Q: What surface of the target does this antibody Fv cover?

A: It covers a patch of helices and adjoining loops on a CdiI immunity protein domain-containing protein, where aromatic side chains lie among charged ones. All structures and binding changes here come from computer prediction, not laboratory measurement.

Q: Here is the target: MNRVEALEQIITFGGFREEAFGELVNFAFDCEVELFEVNNDILEVVLKKYLSNFISSDELEEWANFIECRDDVNYAKVEGFIYALANPELMGKITDNKIYKMLEVLSAS

And here is the starting Fv: VH: QVQLVQSGAEVKKPGASVKVSCKAFGYNFELQAMHWVRQAPGQGLEWVGWIIPKKGDTNYAQKFQGRVTMTRDTSISTAYMELSRLRSDDTAVYYCARMGKDTRGIEIWGQGTMVTVSS VL: DIQMTQSPSSVSASVGDRVTIACRASESVSSYLNWYQQRPGKAPQLLIYAASNLYSGVPSRFSGSGSGTDFTLTINSLQPEDFATYYCQQTQSDYMTFGGGTKLEIK

Co-folded model of the target and the binder:
């Protein structure tokens, strides 16, 4: 699988997610080009996966940490949400109520 | 303790509709998805869909698109599944169910509601 | 939809035997694969989650293995109470699906 495919699998919780993490070690971590965008639609899908119990709070935090650590991922449109999910010790624990409030803010913007 | 209590058995004719209820106890009903799963007699399990009660967001299995409607009444912590244009192969036990976040598995099942569709 | 195929569809075995049940997904589900036990007239009960983790209260004679598309449930030293039907389930996609089941009959 190529670099963009690996990013997509990881960010969308695809079926080849474990393989995708393994493939990313074969590519340079630094990249002058943003290869994948996390937009409002992707974030909404992931937050609903949490509310439907398809992903745990730990998986959601790890997901946000992954996105923050990548130079090849553009998340500017959702930066505040990603920061909050990656930093629960600073921004509050990931809970059903918090995630639903994030969804409400997304639909209003 | 988390508990799911379902409505009683139903007998329907082909072409009718059925509405099964599921009352939830012991957790935040509004913010957690309620899943529905069915099982025909002597057959395997089929996922029907889920509803997140607060705003009524739903996700239905493709097989049931256009025939199933999931609703809720948050004031009584009750979810509903309505299946329309019933056929004899809709005869099944219908379960409401709750997945666990840490397992991604169904940890809590209702007792099941038998729906029989016969001419 | 991800198709889940179980084999065998049924098996007869004796108390003390080792039984192996296979589950294959039509596309990768990573490790998002659960196993359920269903006794006659009862709702299913979760046995194994994330391919290999025992759910709370499940005896250690049950084990699960695999990732991607090929998964196995193993019951070591079969007991009379293990007479049931076993289902695998994937939760990788937003459209969860179950295997067709394996009926375990005790001789």
């Amino acid at each position: 699988m190529n670099r963009v495919e690996a990013l997509e699998q990881i960010i969308t919780f695809g079926g080849f997610r474990e393989e995708a993490f393994g493939e990313l070690v074969n590519f340079a971590f630094d990249c002058e080009v943003e290869l994948f965008e996390v937009n409002n639609d992707i974030l909404e899908v992931v937050l609903k996966k949490y509310l439907s119990n398809f992903i745990s709070s730990d998986e959601l935090e790890e997901w946000a940490n992954f996105i923050e650590c990548r130079d090849d991922v553009n998340y500017a449109k959702v930066e505040g949400f990603i920061y909050a999910l990656a930093n629960p010790e600073l921004m509050g624990k990931i809970t059903d109520n918090k995630i639903y409030k994030m969804l409400e803010v997304l639909s209003a913007s | 303790q988390v508990q799911l209590v379902q409505s009683g058995a139903e007998v329907k004719k082909p072409g009718a509709s059925v509405k099964v209820s599921c009352k939830a106890f012991g957790y935040n009903f509004e913010l957690q998805a309620m899943h529905w799963v069915r099982q025909a007699p002597g057959q395997g399990l089929e996922w029907v869909g889920w509803i997140i009660p607060k705003k009524g967001d739903t996700n239905y299995a493709q097989k049931f698109q256009g025939r199933v409607t999931m609703t809720r009444d948050t004031s009584i912590s009750t979810a509903y599944m309505e299946l329309s244009r019933l056929r004899s192969d809709d005869t099944a036990v219908y379960y409401c169910a709750r997945m666990g976040k840490d397992t991604r598995g169904i940890e809590i099942w209702g007792q099941g509601t038998m729906v029989t569709v016969s001419s | 939809d991800i198709q889940m195929t179980q084999s065998p569809s049924s098996v007869s075995a004796s108390v003390g035997d080792r039984v192996t049940i296979a589950c294959r997904a039509s596309e990768s589900v990573s490790s998002y694969l659960n196993w359920y036990q269903q006794r006659p007239g009862k709702a299913p009960q979760l046995l194994i989650y994330a391919a290999s983790n025992l759910y709370s209260g499940v005896p250690s004679r049950f084990s699960g293995s695999g990732s991607g598309t090929d998964f196995t449930l193993t019951i070591n030293s079969l007991q009379p109470e293990d007479f049931a039907t076993y289902y695998c389930q994937q939760t990788q996609s937003d459209y969860m699906t179950f295997g067709g089941g394996t009926k375990l009959e005790i001789k």

Numbering is sequential along each chain, with H: and L: marking the binder's heavy and light chains and target residues unprefixed. What does H:M99T/L:T91I/L:D94V do, in CDR-H3 and CDR-L3?

A: This variant is predicted to bind worse, so the starting design stays. Originally, H:M99 and L:T91 rest against F54, and L:D94 forms a salt bridge with K49. The variant cannot be placed reliably on the target, so its contacts are unknown.

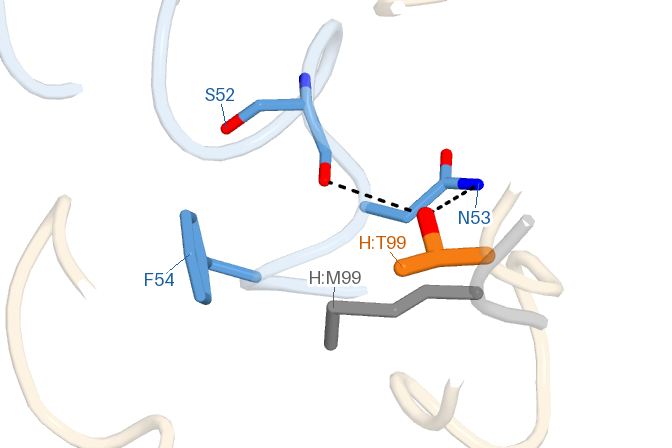
H:M99T beside S52, N53 and F54, with the old side chain gray, the new one orange and target residues blue. Each close-up shows one of several predicted models, with close polar atoms joined by dashes; the description keeps to bonds found in a majority of the models.

Q: What about H:D57S in CDR-H2, with L:Q92H/L:D94I in CDR-L3?

A: It is also predicted to bind worse and is dropped. Its position is uncertain, but it replaces L:Q92, which hydrogen-bonds to the F13 and G14 backbone. Both variants so far remove K49's acidic partner, a possible shared cause that neither isolates.

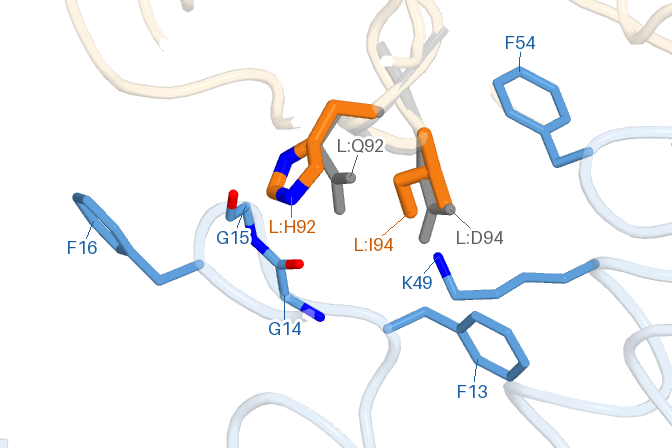
L:Q92H/L:D94I laid onto the earlier design's pose, near F13, G14, K49 and F54.

Q: And L:Y95T alone, in CDR-L3?

A: Predicted binding is about the same, and tyrosine stays. Neither side chain touches the target consistently, and the loss of L:Q92's hydrogen bond to F13 has no evident cost.

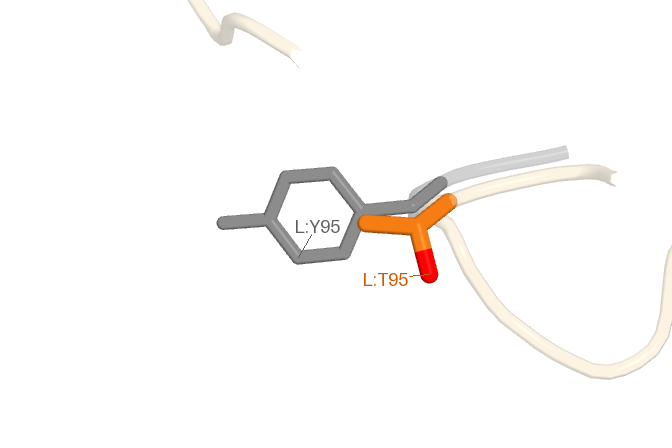
L:Y95T, with no target residue close enough to draw.

Q: What happens with H:G100Q in CDR-H3?

A: The prediction hardly moves, so glycine remains. Like glycine, glutamine only grazes N53, and its extra atoms find no new partner.

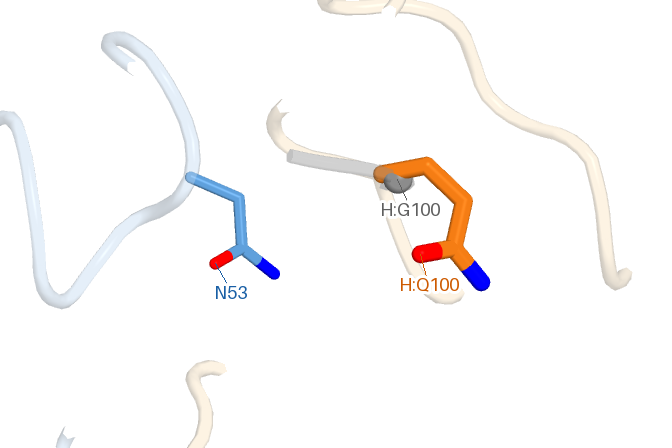
H:G100Q beside N53.

Q: How does H:K55L in CDR-H2 fare?

A: It is predicted to bind better and becomes the best design so far. Both side chains lie against Y100, but uncharged, branched leucine probably suits the aromatic ring better. H:L31 and H:I52 also gain contacts with Y100, while L:Q92 loses those with F13 and G15.

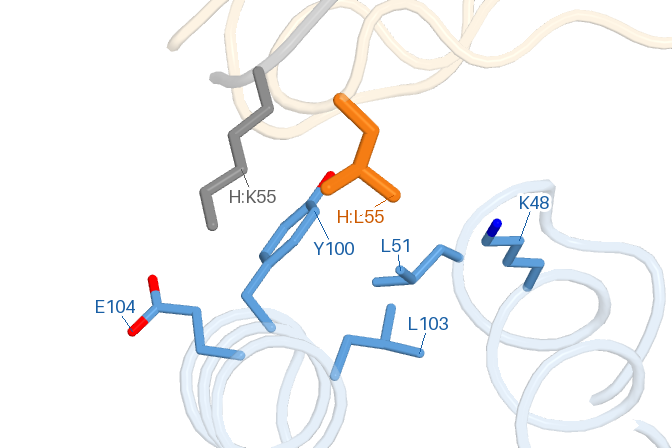
H:K55L with L51, Y100, L103 and E104.

Q: What comes of H:N28D/H:K54R/H:R104K, one replacement in each heavy-chain CDR?

A: Binding is predicted to improve, and all three are kept. H:R54 stays against Y100 and adds a salt bridge to E104. H:K104 retains the E59 salt bridge and the hydrogen bond to F54's backbone, with less packing, while H:D28 has no stable contact. The new charge pair is a plausible cause, though it is not isolated.

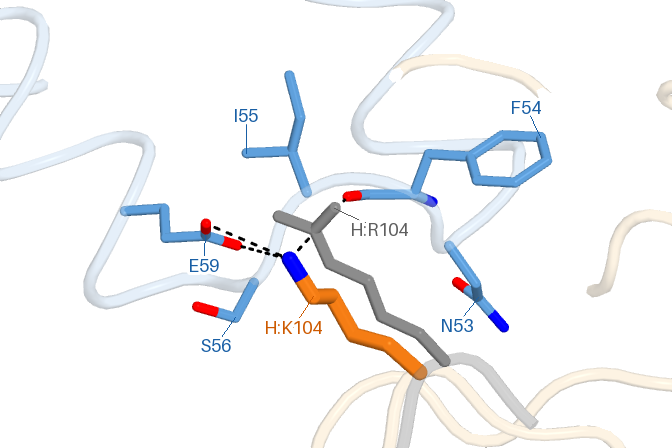
H:R104K beside F54, I55 and E59.

Q: And H:L31A/L:S30N/L:Y95K, in CDR-H1, CDR-L1 and CDR-L3?

A: That variant is predicted to bind far worse and is discarded. Alanine keeps the backbone hydrogen bond to Y100 but gives up leucine's packing against D96 and Y100. L:N30 meets E18, yet L:K95 loses tyrosine's light touch on F54, and H:W47 and H:W50 leave that ring too. Thinner cover on both aromatic residues may explain the drop.

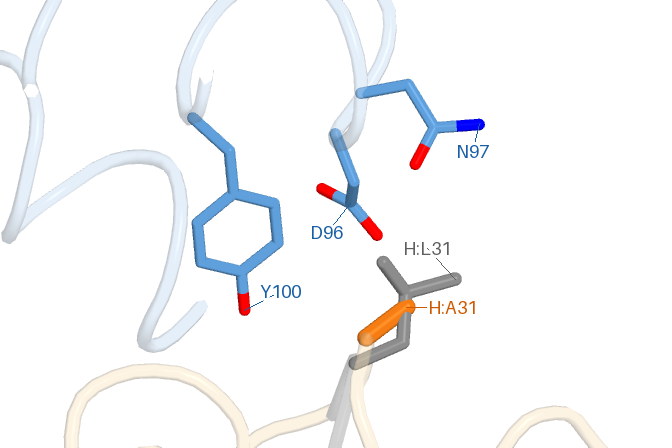
H:L31A near D96, N97 and Y100.

Q: What about H:G100L/H:K101M/H:K104R, all in CDR-H3?

A: Far worse binding is predicted, so none is kept. H:M101 loses lysine's salt bridge to D96 and hydrogen bonds to Y50 and N53. H:L100 merely brushes N53, and H:R104 keeps the E59 pairing. Bulky hydrophobic groups may sit poorly by this polar stretch, but the replacements' effects cannot be separated.

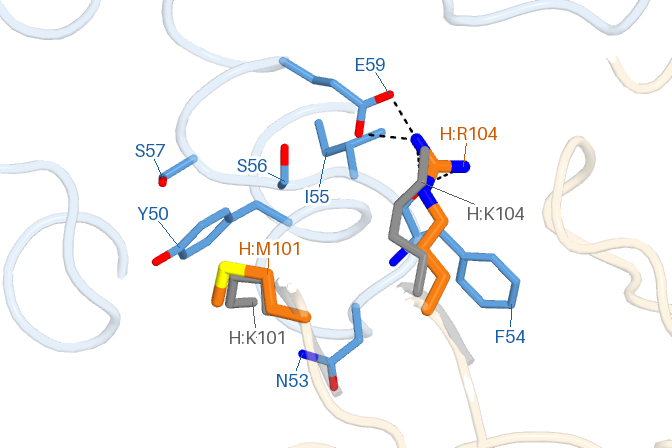
H:K101M/H:K104R with Y50, N53, F54 and E59.

Q: How does H:A33S/H:K104R/L:Q92N compare, in CDR-H1, CDR-H3 and CDR-L3?

A: It is predicted to bind about equally well and is not adopted. H:S33 adds a hydrogen bond to L51's backbone, H:R104 repeats lysine's contacts, and L:N92 stays marginal. Elsewhere, L:S93 engages F13 while L:E27 slips off F16, so gains and losses may cancel.

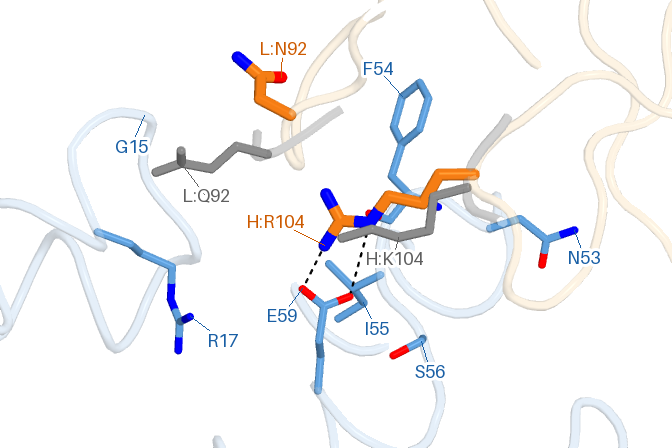
H:K104R/L:Q92N near G15, R17, F54 and E59.

Q: What does H:K101R/L:T91L/L:Q92I do, in the two CDR3 loops?

A: This one is predicted to bind better and becomes the best design so far. L:L91 presses against F54, which threonine had been only skimming, and L:I92 has little contact. H:R101 holds on to Y50 and D96 but lets go of N53 and S56. Closer hydrophobic contact with F54 could be the benefit, though no single replacement can be credited.

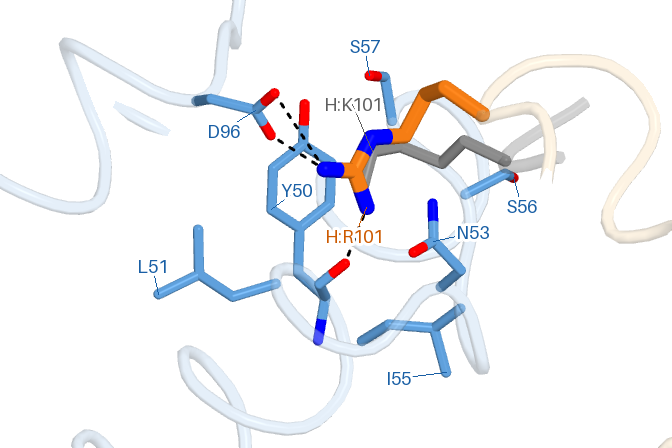
H:K101R beside Y50, N53 and D96.

Q: And H:I52Y/L:Y32K/L:D94W, in CDR-H2, CDR-L1 and CDR-L3?

A: The variant is predicted to bind far worse and is set aside. L:K32 loses tyrosine's hydrogen bond and packing with E59, despite its complementary charge. H:Y52 still meets L51 and Y100, but the CDR-H1 backbone loses its hydrogen bonds to Y100, perhaps through crowding. L:W94 gains packing on K49 and F54, which does not rescue the combination.

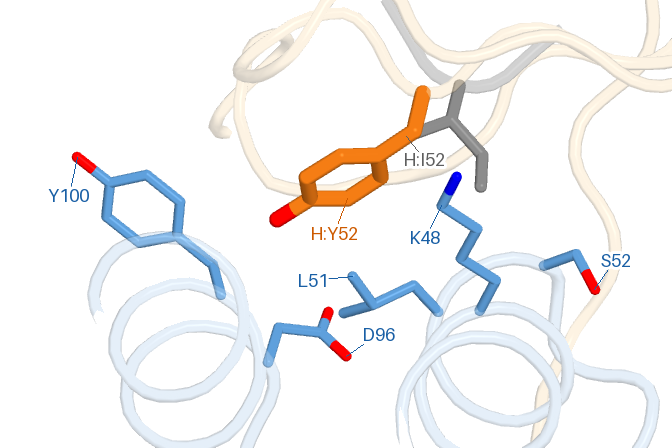
H:I52Y with K48, L51, S52 and Y100.

Q: What does L:Y95T do in the present design?

A: Predicted binding is essentially unchanged, and tyrosine again stays. Either residue only grazes F54, suggesting that the large ring adds little here.

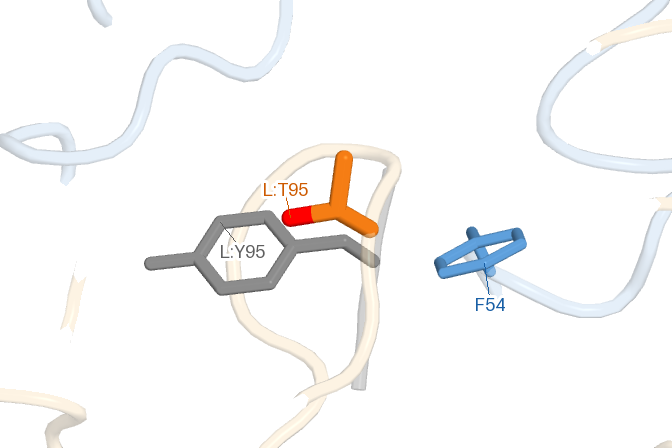
L:Y95T beside F54.

Q: How about H:R101G/L:E27I, in CDR-H3 and CDR-L1?

A: The pair is predicted to bind better, and both are carried forward. Glycine gives up the D96 salt bridge and the Y50 contacts, while L:I27 settles against F16, a natural partner for a hydrophobic side chain. H:W47 also returns to F54, and H:I52 to K48. The salt bridge appears dispensable here, though either replacement could supply the gain.

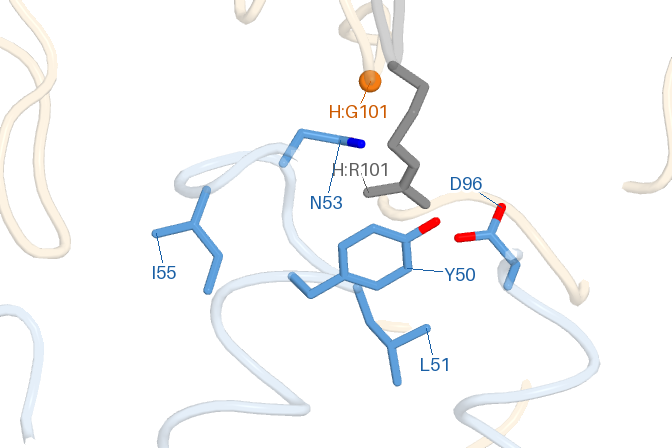
H:R101G near Y50, N53 and D96.

Q: What follows from H:K104R/L:S93D, in CDR-H3 and CDR-L3?

A: Binding is predicted to be worse, so neither stays. H:R104 keeps the E59 salt bridge but loses the hydrogen bond to F54's backbone. L:D93 trades serine's hydrogen bond to F13's backbone for a salt bridge with K49. Those backbone bonds may be worth more than the added charge pair.

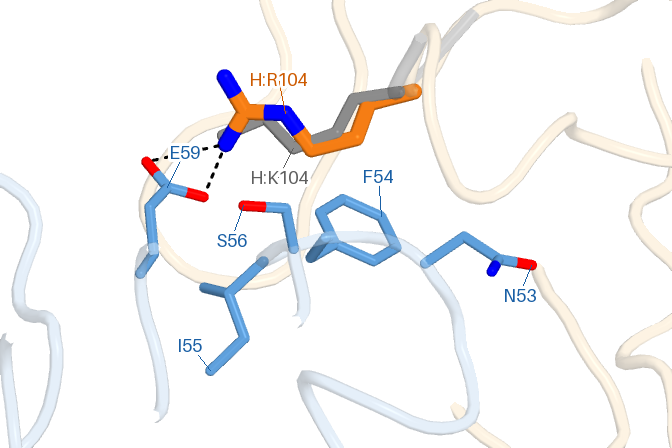
H:K104R with F54, I55, S56 and E59.

Q: And L:I27E/L:S93D/L:D94E, in CDR-L1 and CDR-L3?

A: It is predicted to bind worse and is not kept. L:E27 largely withdraws from F16, L:D93 again exchanges F13 for K49, and L:E94 reaches K49 and F54. The weakened hold on the F13 to F16 loop may be responsible, although the replacements are not tested separately.

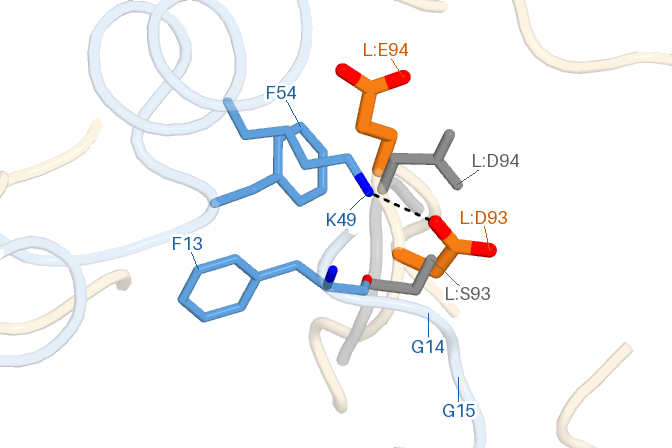
L:S93D/L:D94E near F13, G14, K49 and F54.

Q: Which design comes out best overall?

A: It carries H:N28D/H:K54R/H:K55L/H:K101G/H:R104K/L:E27I/L:T91L/L:Q92I and is predicted to bind far better than the start, with a confidently modelled interface. Its sequence is: VH: QVQLVQSGAEVKKPGASVKVSCKAFGYDFELQAMHWVRQAPGQGLEWVGWIIPRLGDTNYAQKFQGRVTMTRDTSISTAYMELSRLRSDDTAVYYCARMGGDTKGIEIWGQGTMVTVSS VL: DIQMTQSPSSVSASVGDRVTIACRASISVSSYLNWYQQRPGKAPQLLIYAASNLYSGVPSRFSGSGSGTDFTLTINSLQPEDFATYYCQQLISDYMTFGGGTKLEIK

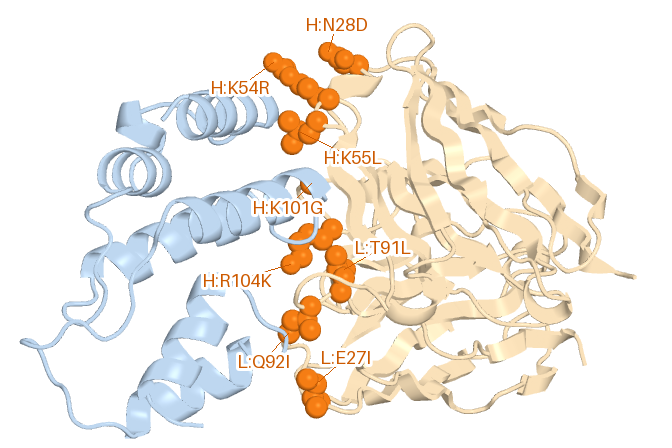
The final complex, with the target pale blue, the binder pale orange and side chains that differ from the start as orange spheres.

Q: So what does this target want from a binder?

A: The predictions favor hydrophobic cover for its aromatic residues: H:L31, H:I52 and H:L55 around Y100; H:W47, H:W50, L:L91 and L:M96 around F54; and L:I27 on F16. Only H:K55L shows a predicted gain as a lone replacement, so the other preferences are inferred from combinations and contacts.

Around these patches, they favor positive side chains facing acidic ones, H:R54 at E104 and H:K104 at E59. They also favor hydrogen-bonding groups, with L:Y32 at E59, H:Q32 at D96, and H:H35 and L:S93 at the target's backbone. H:101 can do without a side chain, and L:95 accepts tyrosine or threonine.

Combinations that shrink H:L31, enlarge H:I52, replace L:Y32, put bulky hydrophobic residues at H:100 and H:101, make L:S93 acidic or alter L:D94 are all predicted to bind worse. An extra salt bridge appears no sure gain when packing or backbone hydrogen bonds are lost along with it.